# A Nanobody on the Helices and Loops of a MobA-like Protein

The surface covered by this nanobody is a patchwork of helices and loops, with aromatic and aliphatic side chains lying among lysines and glutamates. It belongs to a MobA-like NTP transferase domain-containing protein from Bacteroidota, and the sequence shown may be one domain of it.

Target: MNSKPNIAVLILAAGNSSRMEEPKQLLPWKNTFLLNHAINTATKINSLKTFVVLGANYELIKSKIQHNDIGVIFNKNWKLGLGSSIACGVQSIMETKQKFDGVLIILSDQPLVDSNYLNDFIRLFKAGSNQIIASIYESKKLGVPALFDSCYFEELSKLNQDKGAKKVITDHIENVITVNANHLIADIDTKEDYEILYKANHQ

Starting nanobody: QVQLVESGGGLVQVGGSLRLSCVVSGSLYDGGWMGWYRQAPGKRREMVADIFSPRYISYAGSVKGRFTISRDNAKKTSYLQMNNVKPEDTGVYYCRLSFWDSYWGQGTQVTVSS

Folding the sequences together gives this model.
């Protein structure tokens, strides 16, 4: 039996959608809502601890989270963009007494990402080998979900703009292993996106 | 074409009870967040209660323990049971359904008299 790496899952849910009256994190999905669906997915994988980064609508969204086994992180600088939320989350992970071998970064608005897909990242991961394991999209773009060896924590903790994990991935392309995302990466960014995905996945 | 119709408002004495109902028609989706909001004269509309399912219910602190929200998905109806009402509960009560968009009812007046 191979030893299990100590992976933190970091769910990014700090953003605000100006297209919506309600927080996107609370959109109905399956028998729950979008953020809770992502938390349920994350807590079913072979990881040590799940963390959620909140920002916009922090108090409202936090009040709906009923999991007591996750870390909730507030990014007061959420308006600076996705990079600030990654930095805030990774900084908080680095400050815990638990040492982690890596961080798996996922978004709350990709509801088709499932536990089997995320476990493929963990299965490929070799702690201490300077790996980045990234999703490759049909467009050939690299992105999240992505698993970063702890050697990248300092760099991730210094992201400070709306650039996400892609910069770190591309700066270290020689260390990147890819997992084919197929059609599992479907973002919900517009009302039309939500309606199409909702109808296709709710019968 | 989503429509929400509130009913059950009216006059109620302090300490009394009232049950509000909200029927949703025209929605293409099952479920969603259903809620009750209220607006007293000169005040902003405030959340009273919301419900996604029996596991996901929230109440404003001022009504917790006195009001109960519930829903019947087969009838596409939410209910607000108002017990032990107080003068500050007076206002127009609005039903809400939330998916991507929020949909509101026309409101029903609740007046608490001594």
């Amino acid at each position: 039996m191979n030893s299990k790496p100590n992976i933190a899952v970091l769910i990014l849910a700090a953003g605000n959608s100006s297209r919506m009256e309600e927080p996107k994190q609370l959109l109905p999905w399956k028998n729950t809502f979008l953020l809770n669906h992502a938390i349920n997915t994350a807590t079913k994988i072979n990881s040590l601890k799940t963390f959620v980064v909140l920002g916009a609508n922090y108090e409202l969204i936090k009040s709906k989270i009923q999991h007591n086994d996750i870390g909730v992180i507030f990014n007061k600088n959420w308006k600076l963009g996705l990079g600030s939320s990654i930095a805030c989350g990774v900084q908080s992970i680095m400050e815990t007494k638990q040492k982690f071998d890596g961080v798996l970064i996922i978004l709350s608005d990709q509801p088709l990402v499932d536990s089997n897909y995320l476990n493929d990242f963990i299965r490929l991961f070799k702690a201490g080998s300077n790996q980045i394991i990234a999703s490759i999209y049909e467009s050939k773009k690299l992105g999240v979900p992505a698993l970063f060896d702890s050697c990248y924590f300092e760099e991730l903790s210094k992201l400070n703009q709306d650039k996400g994990a892609k910069k770190v991935i591309t700066d270290h392309i020689e260390n990147v292993i890819t997992v084919n995302a197929n059609h599992l990466i479907a973002d919900i960014d517009t009302k039309e996106d939500y309606e199409i995905l909702y109808k296709a996945n709710h019968q | 074409q989503v429509q929400l119709v509130e009913s059950g408002g009216g006059l109620v004495q302090v300490g009394g009870s009232l049950r509000l109902s909200c029927v949703v028609s025209g929605s293409l989706y099952d479920g969603g967040w259903m809620g009750w909001y209220r607006q007293a004269p000169g005040k902003r509309r405030e959340m009273v209660a919301d419900i996604f399912s029996p596991r996901y219910i929230s109440y404003a602190g001022s009504v917790k323990g006195r009001f109960t929200i519930s829903r019947d998905n087969a009838k596409k109806t939410s209910y607000l049971q108002m017990n032990n009402v107080k003068p500050e509960d007076t206002g127009v009560y609005y039903c809400r359904l939330s998916f991507w968009d929020s949909y509101w009812g026309q409101g029903t007046q609740v007046t608490v008299s001594s």

All structures and effects on binding are computed estimates, untested by experiment. Numbering is sequential along each chain rather than by an antibody scheme. Every mutation is in the binder, and each candidate is made from and compared with the current lead, the best design so far.

## 1. Y29V + F52D + F99S

In the starting binder, Y29 in CDR1 hydrogen-bonds to target E195 and rests against Y198. F52 in CDR2 touches target P28, N31 and T32, while F99 in CDR3 meets target P28, Y194 and Y198.

The predicted outcome for engagement of the target is a large loss, and the starting design stays. No reliable bound arrangement emerges. Removing three aromatic rings probably costs too much packing, although their shares cannot be separated.

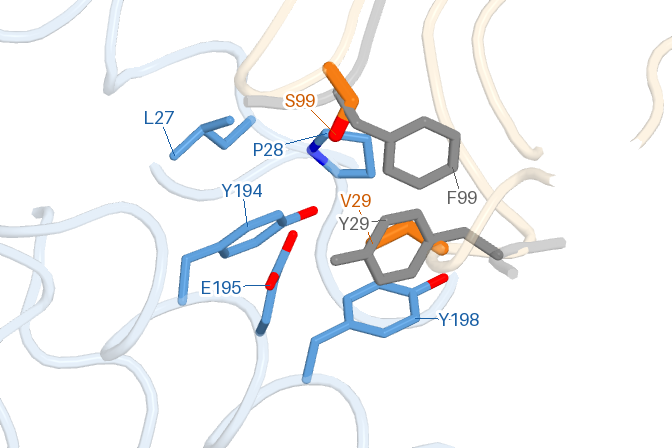
F99S and Y29V near target P28, Y194, E195 and Y198, with old side chains gray, new ones orange and target residues blue. These views use one predicted model apiece and draw its polar contacts as dashes; a bond that most other predictions lack is treated as absent in the text.

## 2. Y29I + S98Q + W100E

Binder Y29 contacts target E195 and Y198. In CDR3, S98 only grazes target E22 and P28, whereas W100 lies against target M20, L27, T190, K191 and Y194.

We expect this variant to bind far more weakly than the current lead, and it is dropped. Its placement on the target is uncertain. A carboxylate plausibly suits the largely nonpolar surroundings of W100 poorly, but the other mutations may contribute.

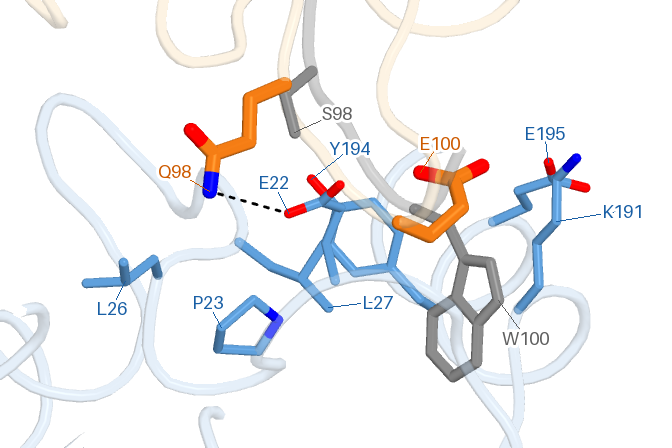
W100E and S98Q beside target E22, L27, K191 and Y194.

## 3. G31I + F52L + R55D

Binder G31 in CDR1 has no lasting contact, F52 touches target P28, N31 and T32, and the backbone of R55 in CDR2 hydrogen-bonds to target Q66.

The prediction is enhanced binding, and all three mutations enter the current lead. L52 keeps target P28 and T32 and trades N31 for F33. D55 preserves the backbone bond, while I31 has no steady partner. Nearby, binder Y56 gains a hydrogen bond to target T32. Leucine may fit this loop better, but no mutation can be credited alone.

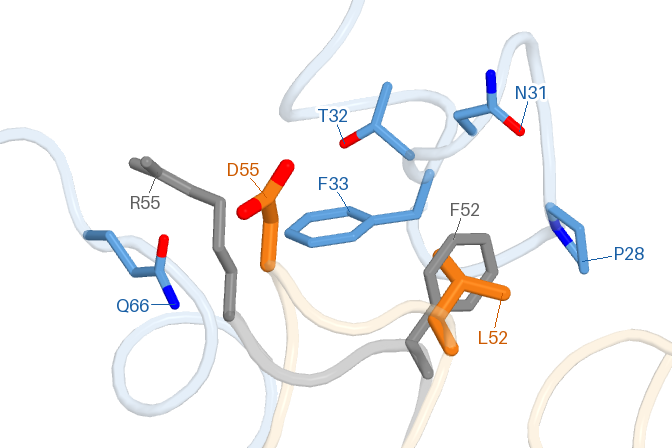
F52L and R55D with target P28, N31, T32, F33 and Q66.

## 4. L52F + D55R + F99L

Two reversions accompany a smaller side chain in CDR3. Binder L52 touches target P28, T32 and F33, D55 bonds to target Q66, and F99 spans target P28, Y194 and Y198.

The combination is instructive because it severely impairs modeled binding, so it is not kept. The restored residues recover their earlier contacts, while L99 reaches only target P28. Losing both tyrosines probably adds to any cost of the reversions.

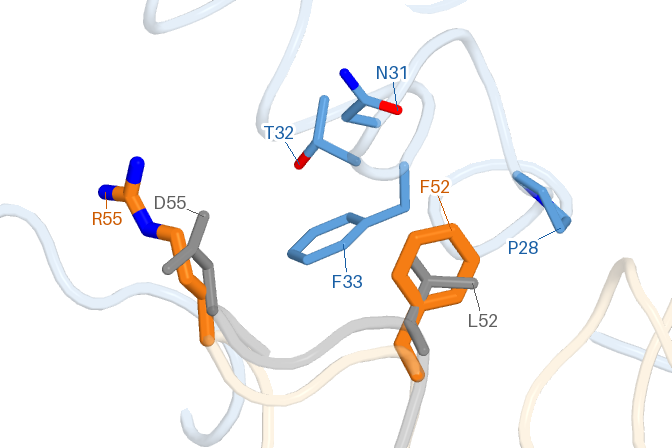
L52F and D55R with target P28, N31, T32 and F33.

## 5. G32A

Binder G32 in CDR1 makes only glancing contact with target P28.

With G32A, the binder is predicted to hold the target less firmly, and glycine stays. Alanine still just brushes P28, but the neighbors shift: binder Y29 loses target K199, and binder D30 loses target Y198 as I31 picks it up. The loop may need a conformation that glycine adopts more easily.

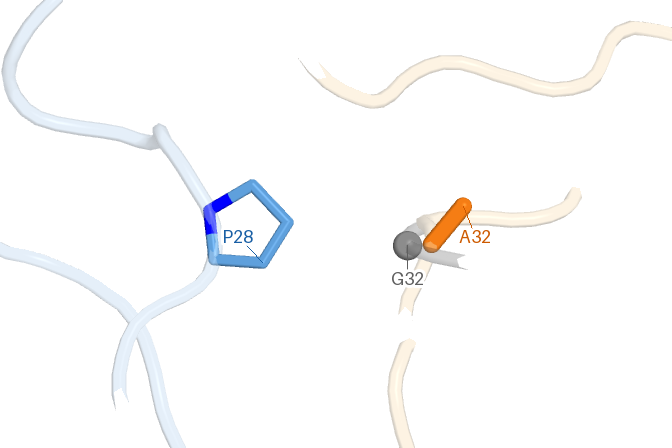
G32A next to target P28.

## 6. Y29D + S58Y

Binder Y29 now lies against target Y198 and K199 and bonds to the backbone of H202. S58 in CDR2 hydrogen-bonds to target K64.

The computed outcome is an improvement in engagement, and both mutations are carried forward. D29 forms a salt bridge with target K199. Y58 bonds to the backbone of target K64 and packs against K64 and Q66. The ring offers more surface than serine, a plausible benefit that cannot be separated from the new charge pair.

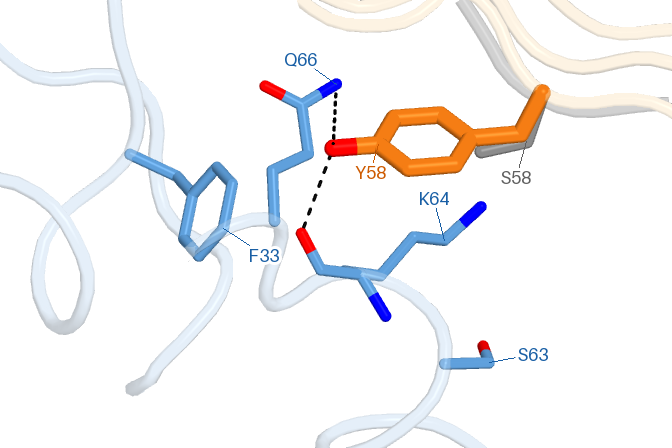
S58Y among target F33, S63, K64 and Q66.

## 7. Y56A + F99E

Binder Y56 in CDR2 hydrogen-bonds to target T32 and N36 and covers T32, F33 and Q66. F99 contacts target P28, Y194 and Y198.

Binding is expected to be far weaker than the current lead's, and the pair is discarded. A56 has no stable contact. E99 keeps target P28 and Y194, adding a hydrogen bond to the latter, but loses Y198. Both the missing ring at 56 and a negative charge near target E195 could be responsible.

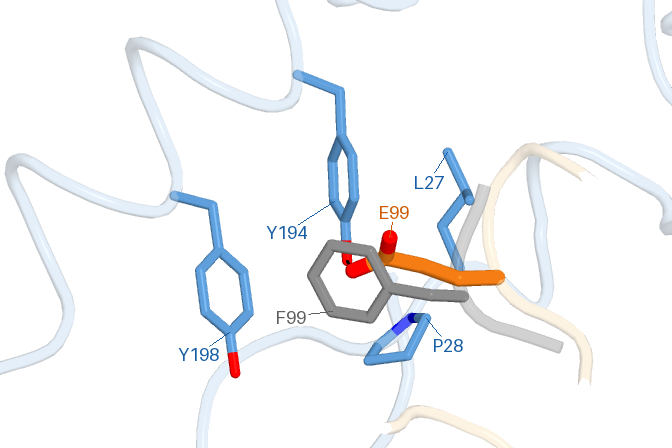
F99E with target L27, P28, Y194 and Y198.

## 8. D29F + Y58T + D101R

Binder D29 pairs with target K199, Y58 lies along target K64 and Q66, and D101 in CDR3 forms a salt bridge with target K191.

The predicted call is reduced binding, leaving the current lead in place. F29 finds no steady partner, T58 scarcely reaches target S63 and K64, and R101 pairs with target E21 instead. That bridge, and new backbone bonds from binder W100 to target E21 and E22, apparently fail to repay the losses.

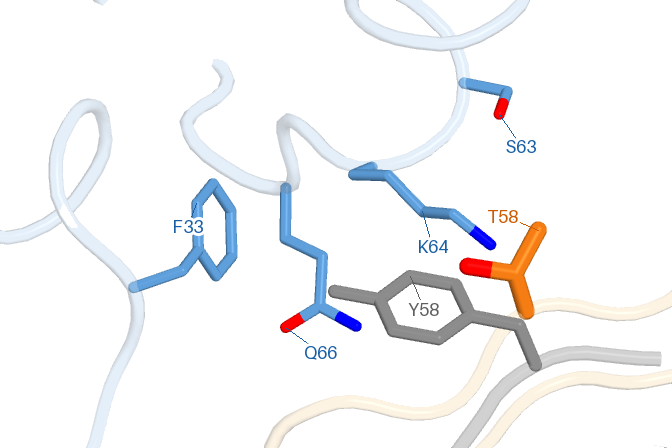
Y58T near target F33, S63, K64 and Q66.

## 9. W33L

Binder W33 in CDR1 hydrogen-bonds to the backbone of target L26 and nestles against P28, F33 and K64.

This mutation merits attention because it greatly impairs predicted binding, and tryptophan is retained. The variant cannot be placed on the target with confidence. Leucine lacks both the broad indole face and its NH donor, and the site probably makes use of both.

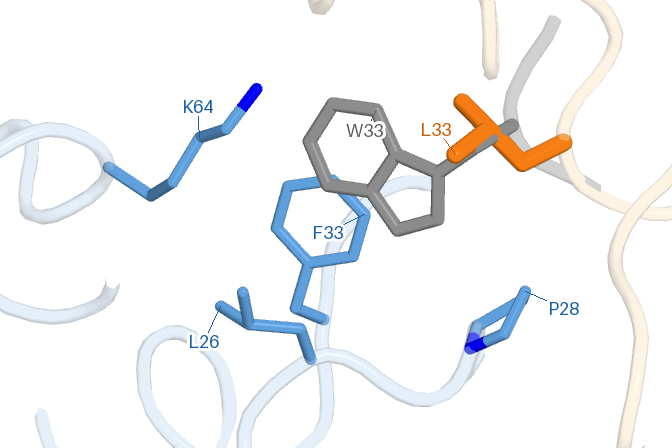
W33L with target L26, P28, F33 and K64.

## 10. F99R

Binder F99 sits against P28 in a target loop and Y194 and Y198 in a target helix.

With F99R, the modeled binder holds the target more firmly and becomes the current lead. Arginine keeps all three contacts and adds a salt bridge to target E195. Its long chain and flat guanidinium group seem to replace the ring's packing while supplying a complementary charge.

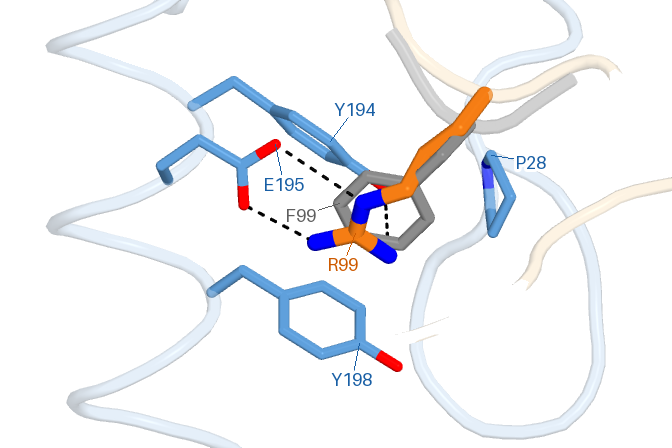
F99R beside target P28, Y194, E195 and Y198.

## 11. W33L + S53H

Binder W33 bonds to the backbone of target L26 and touches F33 and K64. S53 in CDR2 bonds to the backbone of target N31.

The predicted result for engagement is a large loss, so neither mutation is kept. L33 touches only target F33, and H53 rests on target N31 without the hydrogen bond. Binder Y56 also loses its bond to target N36. Candidate 9 suggests that W33L could suffice for the decline, leaving the histidine's effect unknown.

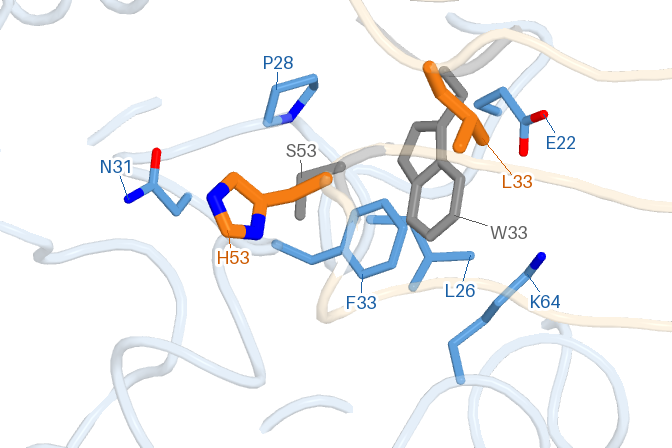
W33L and S53H with target L26, N31, F33 and K64.

## 12. W100N

The indole of binder W100 spans target M20, L27, T190, K191 and Y194.

For this variant we expect weaker binding than the current lead's, and W100 remains. Asparagine hydrogen-bonds to target E195 and the K191 backbone and still touches K191 and Y194, but gives up M20, L27 and T190. The new bonds, which compete with water, probably cannot replace that buried surface.

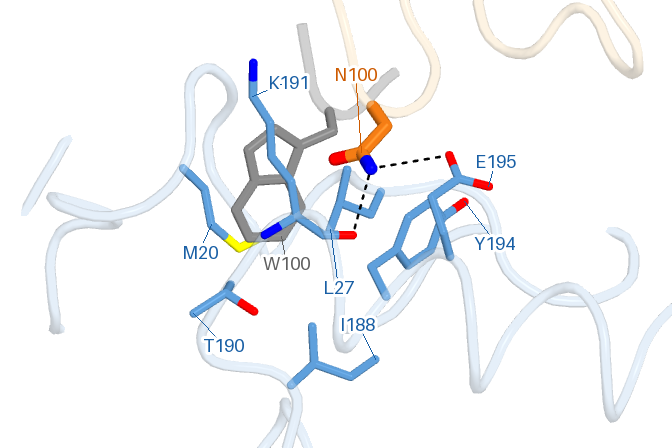
W100N among target M20, L27, T190, K191, Y194 and E195.

## 13. Y58T + R99F + D101S

Binder Y58 both packs against and hydrogen-bonds to target K64 and Q66. R99 and D101 form salt bridges with target E195 and K191, respectively.

The prediction is sharply reduced binding, and the candidate is set aside. T58 and S101 only skim the target, while F99 touches target P28 and Y194. Both bridges disappear. Undoing the gain of candidate 10 likely explains part of the drop.

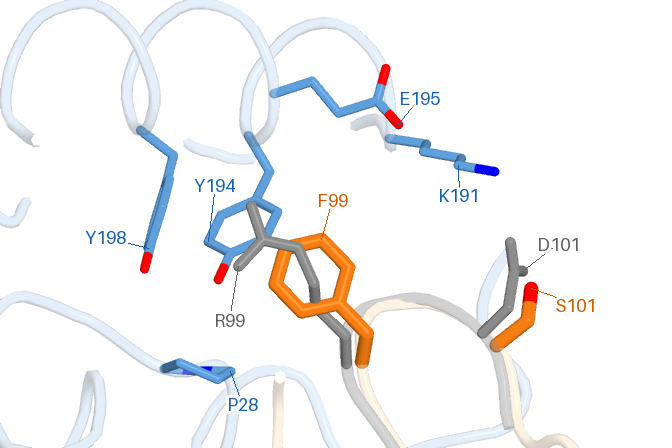
R99F and D101S with target P28, K191, Y194, E195 and Y198.

## 14. D29Q

Binder D29, earlier paired with target K199, has no persistent contact in the current lead.

D29Q is informative because it leaves predicted binding about the same, and aspartate stays. Glutamine finds no steady partner either, which suggests that this side chain now contributes little. Binder Y58 loses its hydrogen bond to target Q66 without evident cost.

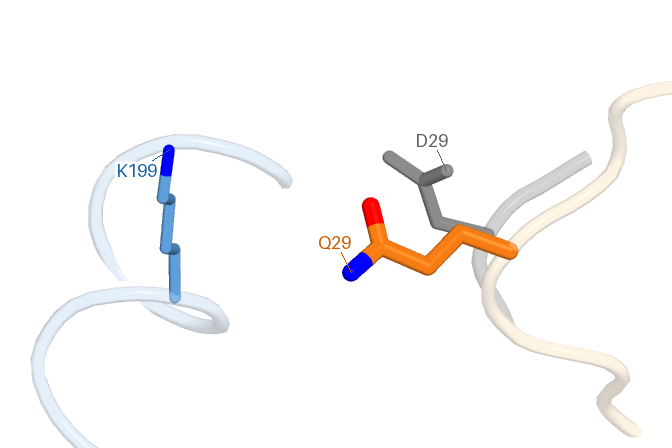
D29Q near target K199.

## 15. D50Q + R99Y + W100S

Binder D50 in CDR2 pairs with target K64, R99 pairs with target E195, and W100 covers the patch around target M20, L27 and Y194.

With these mutations, the binder is expected to hold the target far less firmly, and the current lead stands. No dependable complex is obtained. Removing two charged partners and a large ring probably explains this, though the individual costs are unresolved.

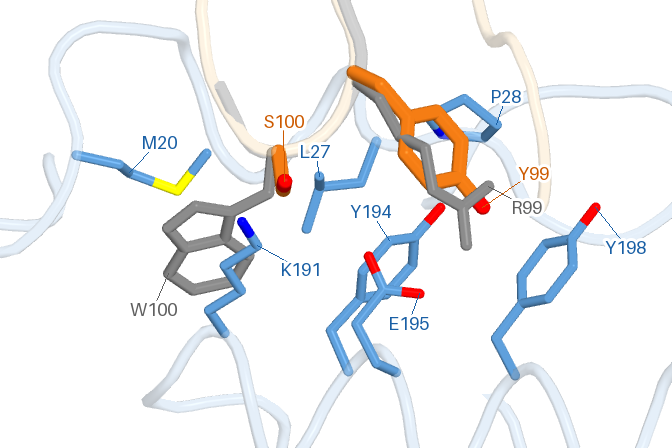
W100S and R99Y, overlaid on the earlier design's pose, with target M20, L27, Y194, E195 and Y198.

## What the target asks of a binder

The best design overall is candidate 10, carrying Y29D + G31I + F52L + R55D + S58Y + F99R. Its modeled interface is confident, and its predicted binding is far better than that of the starting nanobody.

Final nanobody: QVQLVESGGGLVQVGGSLRLSCVVSGSLDDIGWMGWYRQAPGKRREMVADILSPDYIYYAGSVKGRFTISRDNAKKTSYLQMNNVKPEDTGVYYCRLSRWDSYWGQGTQVTVSS

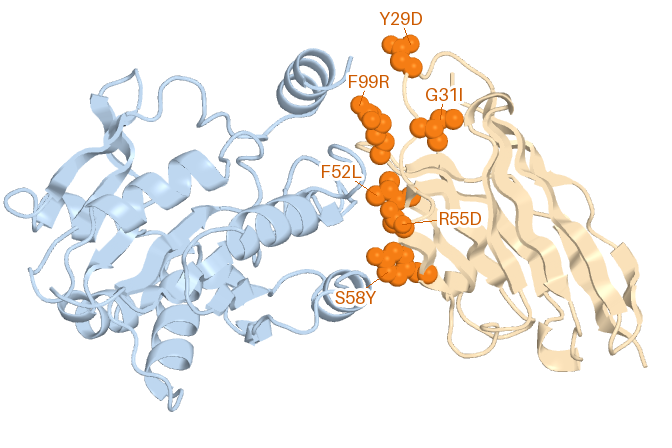
The whole final complex, with the target pale blue, the binder pale orange and side chains that differ from the start as orange spheres.

The predictions favor tryptophan at binder positions 33 and 100. The first combines packing with a bond to the target L26 backbone, and the second spreads from target M20 and L27 to Y194. At binder position 99 they favor arginine, which covers target P28, Y194 and Y198 while reaching E195. Single mutations support these three choices, as well as glycine at position 32.

Evidence elsewhere comes from combined mutations and is less certain. The favored binder has leucine at 52 and tyrosines at 56 and 58, which together cover target T32, F33, K64 and Q66. Its aspartates at 50 and 101 meet target K64 and K191. Binder position 29 accepts either aspartate or glutamine.

The predictions argue against shrinking either tryptophan, even in exchange for hydrogen bonds, and against adding a methyl group at 32. More tentatively, they disfavor short or acidic side chains at 99, small ones at 56 and 58, and removal of the acids facing the target's lysines.